Tuning a nanobody against an Spx/MgsR regulator

The target is a transcriptional regulator of the Spx/MgsR family, from Bacillota. The site in question spans a beta strand and the neighboring helices and loops, and the binder is a 123-residue nanobody.

Target sequence: MLNIYEYPTCSTCRKAKKLLTENNIEATYYNVKEKTPTVDEFKKIIETFDLPLKKLFNTSGLVYKELGLKDKLATLSLDDALKLLHENGMLIKRPLAFDFKNDILLLGYKEEVWEKALL

Starting nanobody: EVQLLESGGGLVQPGGSLRLSCAASGFIVSDDRMSWVRQAPGKGPEWVSGIKSKSGDTYYADSVKGRFTISRDNSKNTLYLQMNSLRAEDTAVYYCARLVYYDDGGIVAVLYRGQGTLVTVSS

All structures and outcomes here are computed predictions, untested by experiment. Residues are numbered sequentially along each chain, without an antibody numbering scheme. Each candidate makes one mutation in the template, the best nanobody so far, and is compared with it.

Q: What does Leu99Trp do in the nanobody's CDR3 loop?

A: It is predicted to destabilize the complex severely. Leu99 rests against the target's Phe49, whereas the mutant has no reliable placement on the target. The bulky indole probably needs more room than this spot offers.

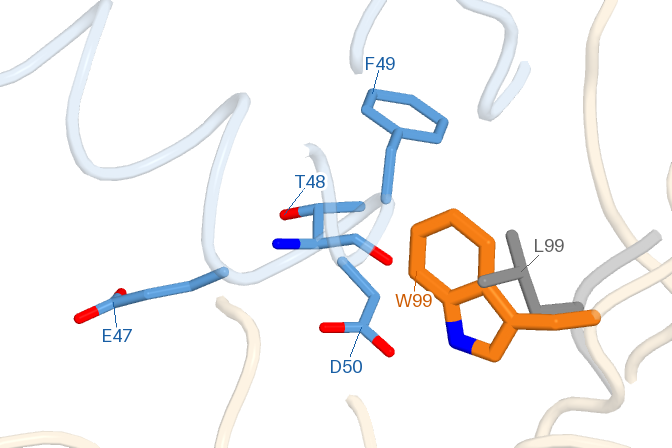
Leu99Trp overlaid on the template's pose, with the old side chain in gray, the new one in orange and target residues Glu47 to Asp50 in blue. Only one of the repeated predictions is pictured each time, with dashes for its possible hydrogen bonds; the text follows the consensus of the predictions, so the two can differ.

Q: How does Gly105Glu fare, further along CDR3?

A: It comes out far behind in the prediction. Gly105 makes no lasting target contact, yet glutamate leaves the binding mode uncertain. Lost contacts cannot explain this, but the loop may need glycine's backbone freedom.

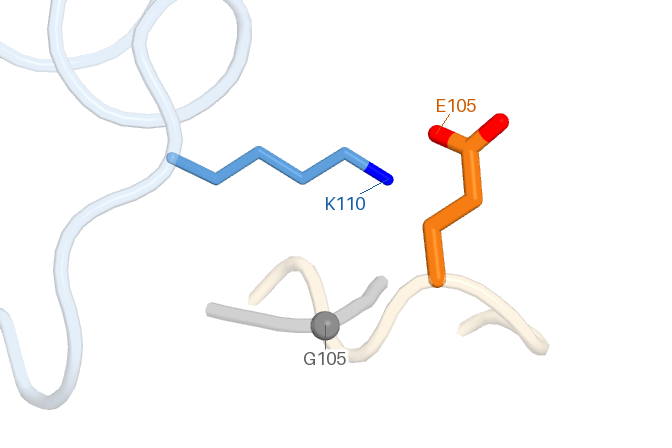
Gly105Glu overlaid on the template's pose, near target Lys110.

Q: What about Val108Lys, also in CDR3?

A: A large destabilization is predicted. Val108 sits on a hydrophobic patch formed by target Leu106, Val113 and Ala117, and with lysine no convincing complex emerges. Burying a charge there is probably costly.

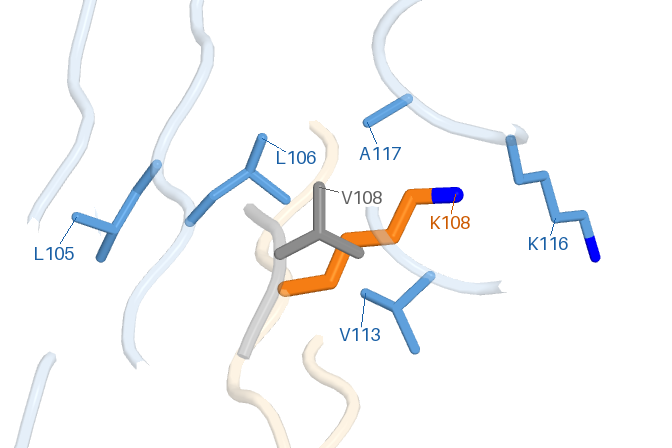
Val108Lys with target Leu106, Val113 and Ala117.

Q: What happens with Arg33Glu in CDR1?

A: This candidate falls far behind in the prediction. Arg33 lies against target Asp50 and forms a salt bridge with it, while the mutant cannot be placed with confidence. Repulsion between like charges is a plausible cause.

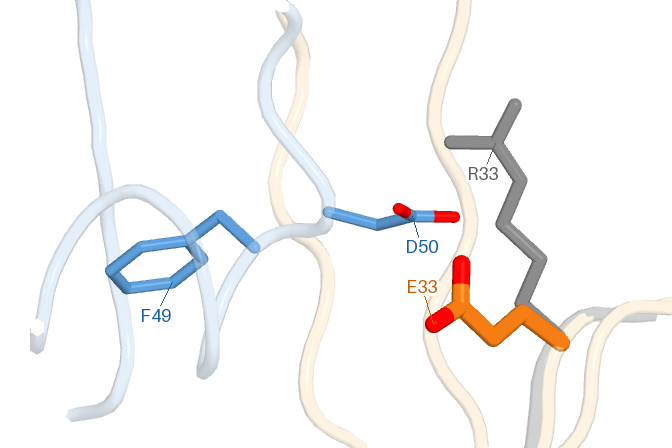
Arg33Glu overlaid on the template's pose, beside target Phe49 and Asp50.

Q: How does Tyr101Ser in CDR3 compare?

A: It comes out about level in the prediction, and the template keeps tyrosine. Tyr101 touches target Leu51, while serine finds no regular partner, so that contact appears dispensable.

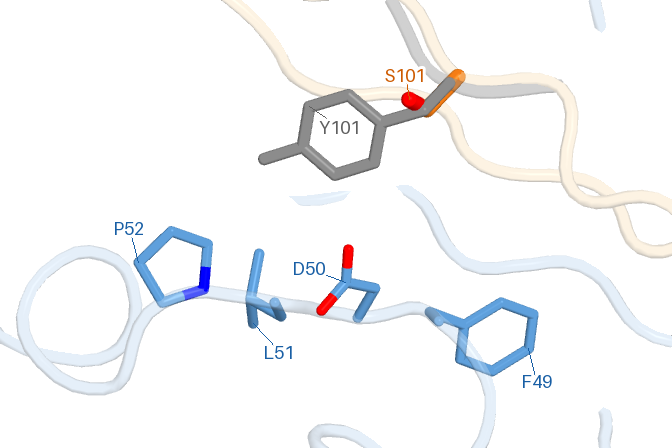
Tyr101Ser with target residues Phe49 to Pro52.

Q: What is the effect of Ile107Leu in CDR3?

A: The complex is predicted to be much less stable. Ile107 nestles against target Leu51, Lys55 and Leu107, sharing a backbone hydrogen bond with the last. With leucine, the docking becomes uncertain. The two side chains are isomers, which suggests that shape matters here.

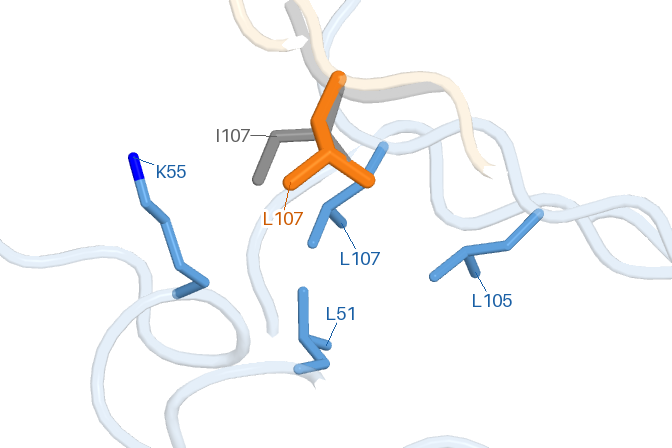
Ile107Leu among target Leu51, Lys55, Leu105 and Leu107.

Q: Where does Leu99Val land?

A: Far behind in the prediction. The mutant has no dependable binding mode, perhaps because valine is too short to reach target Phe49 as leucine does. Together with the tryptophan result, this points to a narrow size preference.

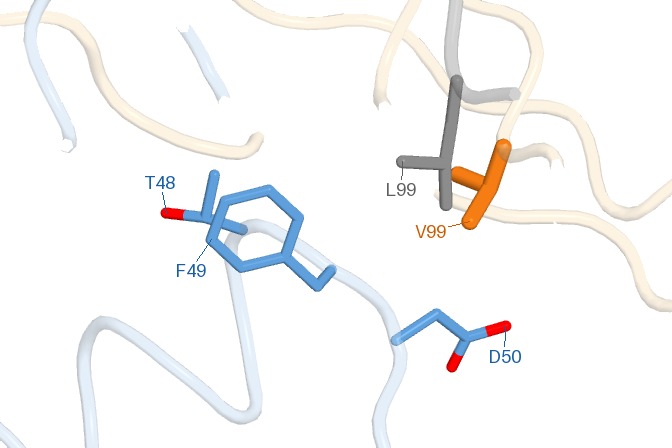
Leu99Val beside target Thr48, Phe49 and Asp50.

Q: What does Lys52Arg do in CDR2?

A: It is predicted to stabilize the complex and joins the template. Arginine keeps lysine's salt bridge to target Asp50, and the nanobody's Tyr59 now touches that aspartate too. The broad guanidinium group may meet the carboxylate with better geometry.

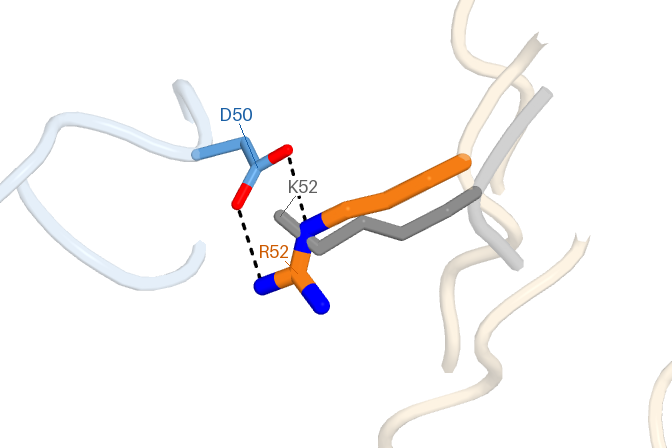
Lys52Arg with target Asp50.

Q: How about Leu111Ser, late in CDR3?

A: The prediction puts it far behind. Leu111 lies against target Asp103, their backbones hydrogen bonded, but the serine version finds no clear placement. Serine could make the same backbone bond, so leucine's side chain probably helps hold this segment in position.

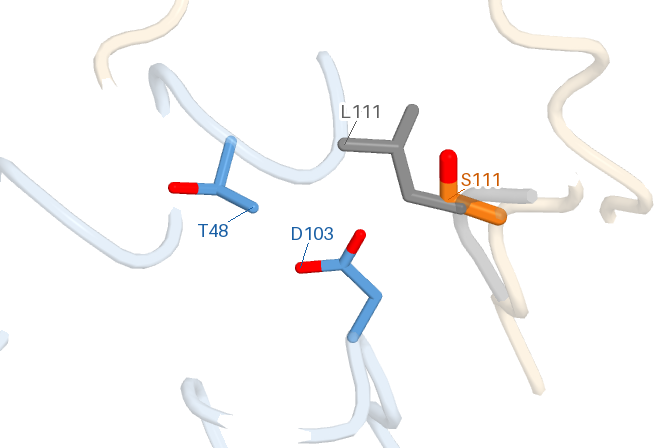
Leu111Ser near target Thr48 and Asp103.

Q: What happens with Arg33Tyr?

A: It comes out ahead in the prediction and is carried forward alongside Arg52. Tyrosine still rests on target Asp50, but trades arginine's salt bridge and hydrogen bond with that residue for a hydrogen bond to the backbone of target Glu47. Elsewhere, nanobody Trp47 and Tyr59 lose contact with target Thr48 and Asp50, respectively. With Arg52 already pairing with the aspartate, a large hydrogen-bonding ring may be more useful than another positive charge.

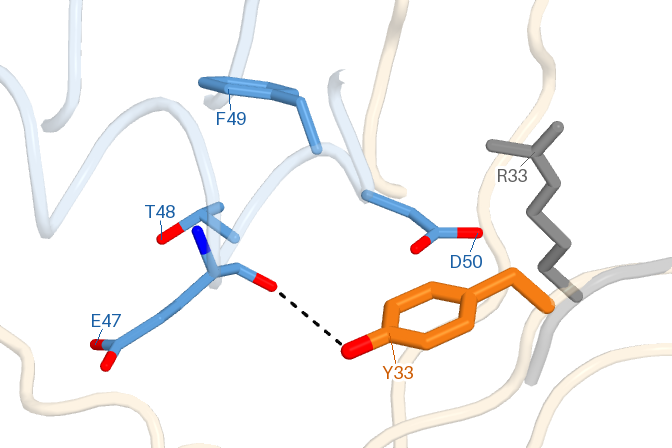
Arg33Tyr with target residues Glu47 to Asp50.

Q: How does Asp103Pro fare in the nanobody's CDR3?

A: It is predicted to destabilize the complex greatly. The aspartate forms a salt bridge with target Lys55, and the proline version yields no trustworthy arrangement. Proline both removes the charge and restricts the backbone, and either could contribute.

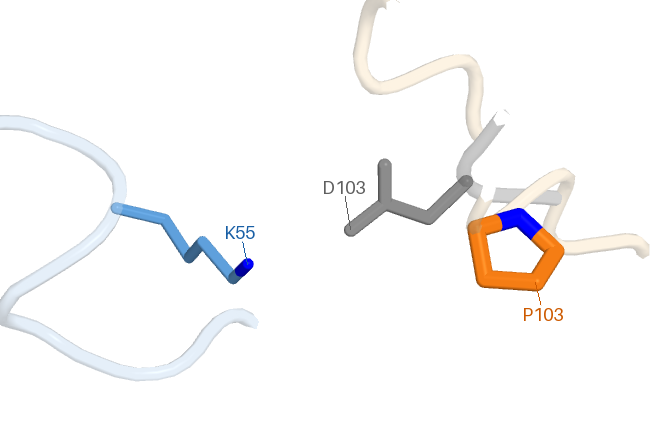
Nanobody Asp103Pro beside target Lys55.

Q: What is the effect of Tyr33Asn?

A: The candidate comes out behind in the prediction. Asparagine hydrogen bonds to target Asp50, and nanobody Trp47 regains target Thr48. However, tyrosine's packing on Asp50 and its bond to the target's Glu47 backbone are gone, suggesting that the ring's reach and surface are worth more.

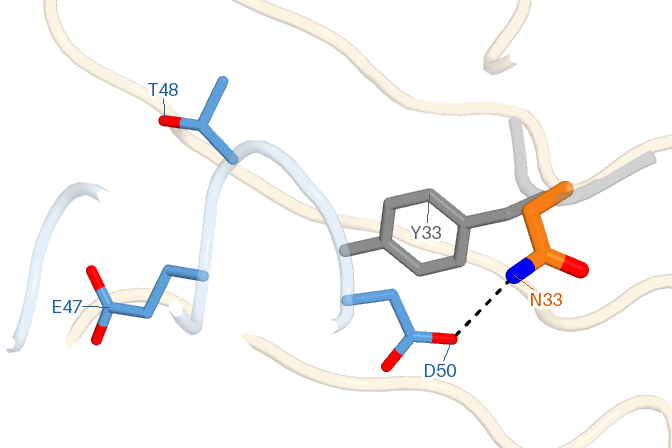
Tyr33Asn with target Glu47, Thr48 and Asp50.

Q: What does Asp103Lys do in the nanobody?

A: It is predicted to destabilize the complex. The salt bridge to target Lys55 disappears, and the new lysine finds no stable partner. Nearby, nanobody Asp104 loses its salt bridge and hydrogen bond to target Lys110. Nanobody Tyr101 leaves target Leu51 to bond with the backbone of Phe49 and Asp50, while nanobody Val108 picks up target Trp114. The loop seems to rearrange without making up its losses.

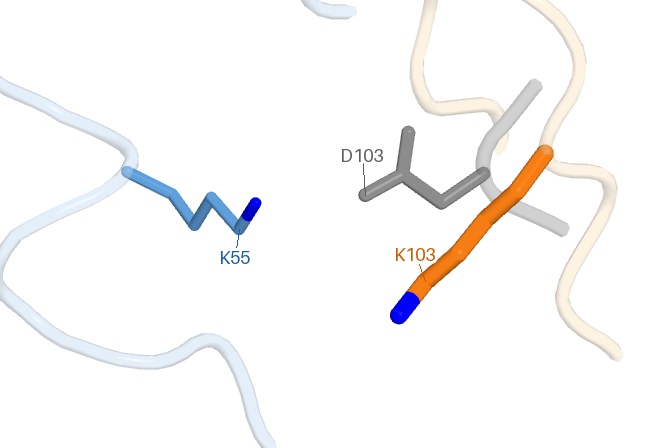
Nanobody Asp103Lys beside target Lys55.

Q: And Asp103Tyr at the same position?

A: This one trails far behind in the prediction. Tyrosine only grazes target Lys55, and nanobody Tyr101, Asp104 and Val108 change contacts just as they do with lysine. Every replacement tried here removes the negative charge, which likely helps anchor the loop.

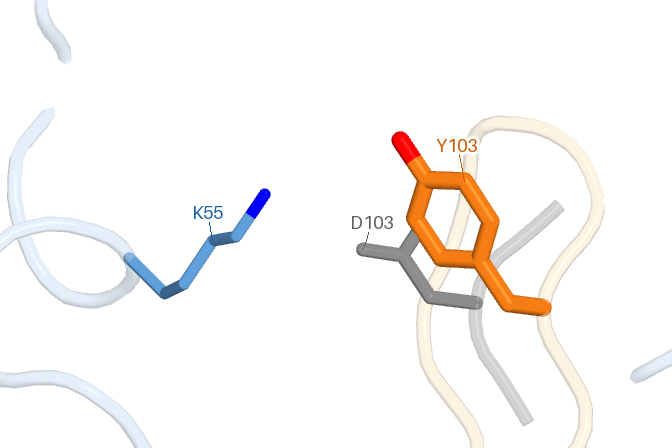
Nanobody Asp103Tyr beside target Lys55.

Q: How does Ile107Leu fare now that the template carries Tyr33 and Arg52?

A: It comes out behind in the prediction, by less than before. Leucine keeps isoleucine's contacts with target Leu51, Lys55 and Leu107, backbone bond included. Nanobody Arg52 and Leu111 gain packing against target Asp50 and Thr48, respectively, while nanobody Tyr101 loses target Leu51. These shifts do not clearly explain the result, though isoleucine's beta branching may better suit an extended backbone.

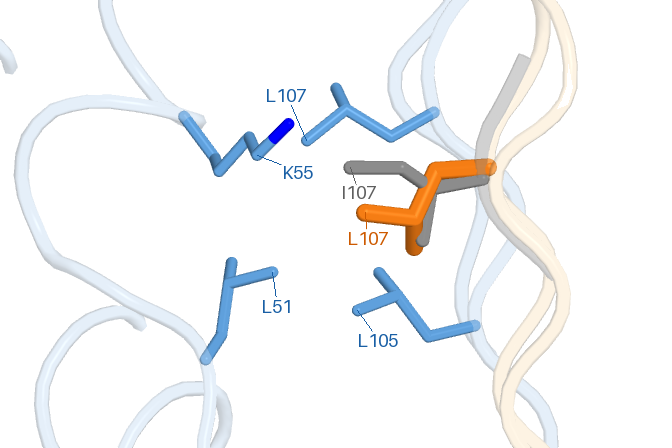
Ile107Leu with target Leu51, Lys55, Leu105 and Leu107.

Q: What about Val110Lys in CDR3?

A: It is predicted to stabilize the complex and enters the template. Valine sits against target Ile104, whereas lysine only brushes target Phe49, Asn102, Asp103 and Ile104. Nanobody Leu111 also gains contact with target Thr48. That packing, or a positive charge near the target's Asp103, may help, although no new salt bridge appears.

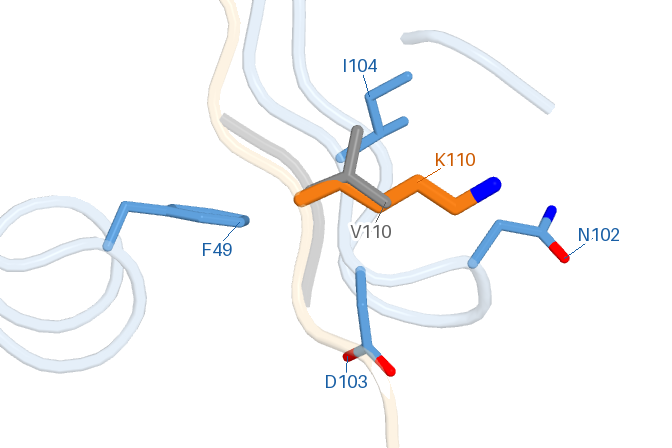
Val110Lys with target Phe49, Asn102, Asp103 and Ile104.

The best design combines Arg33Tyr, Lys52Arg and Val110Lys. It comes out far ahead of the start in the prediction, with a confidently modelled interface.

Final nanobody: EVQLLESGGGLVQPGGSLRLSCAASGFIVSDDYMSWVRQAPGKGPEWVSGIRSKSGDTYYADSVKGRFTISRDNSKNTLYLQMNSLRAEDTAVYYCARLVYYDDGGIVAKLYRGQGTLVTVSS

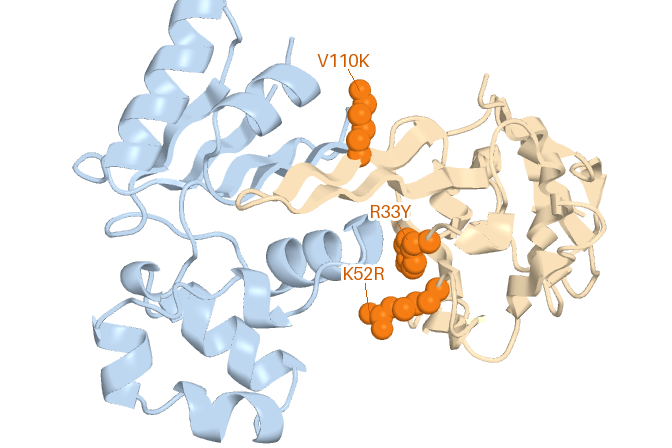
The final complex, with the target in pale blue, the nanobody in pale orange and its Tyr33, Arg52 and Lys110 side chains as orange spheres.

The predictions favor a CDR3 that runs along the target's strand, with nanobody Ile107, Ala109 and Leu111 making backbone hydrogen bonds to target Leu107, Leu105 and Asp103. They also favor well-fitted hydrophobic side chains on the nanobody: leucine at 99 and 111, isoleucine at 107 and valine at 108. Its position 110, by contrast, does better with lysine than valine.

Around that core, the preferred binder offers Arg52 and the ring of Tyr33 to target Asp50, and keeps its own Asp103 and Asp104 paired with target Lys55 and Lys110. Its position 101 tolerates serine. The changes to avoid in the nanobody, as modelled, are resizing Leu99, swapping Ile107 for leucine, putting a charge at 105 or 108, trimming Leu111 to serine, placing an acidic or short polar residue at 33, and giving up the negative charge at 103.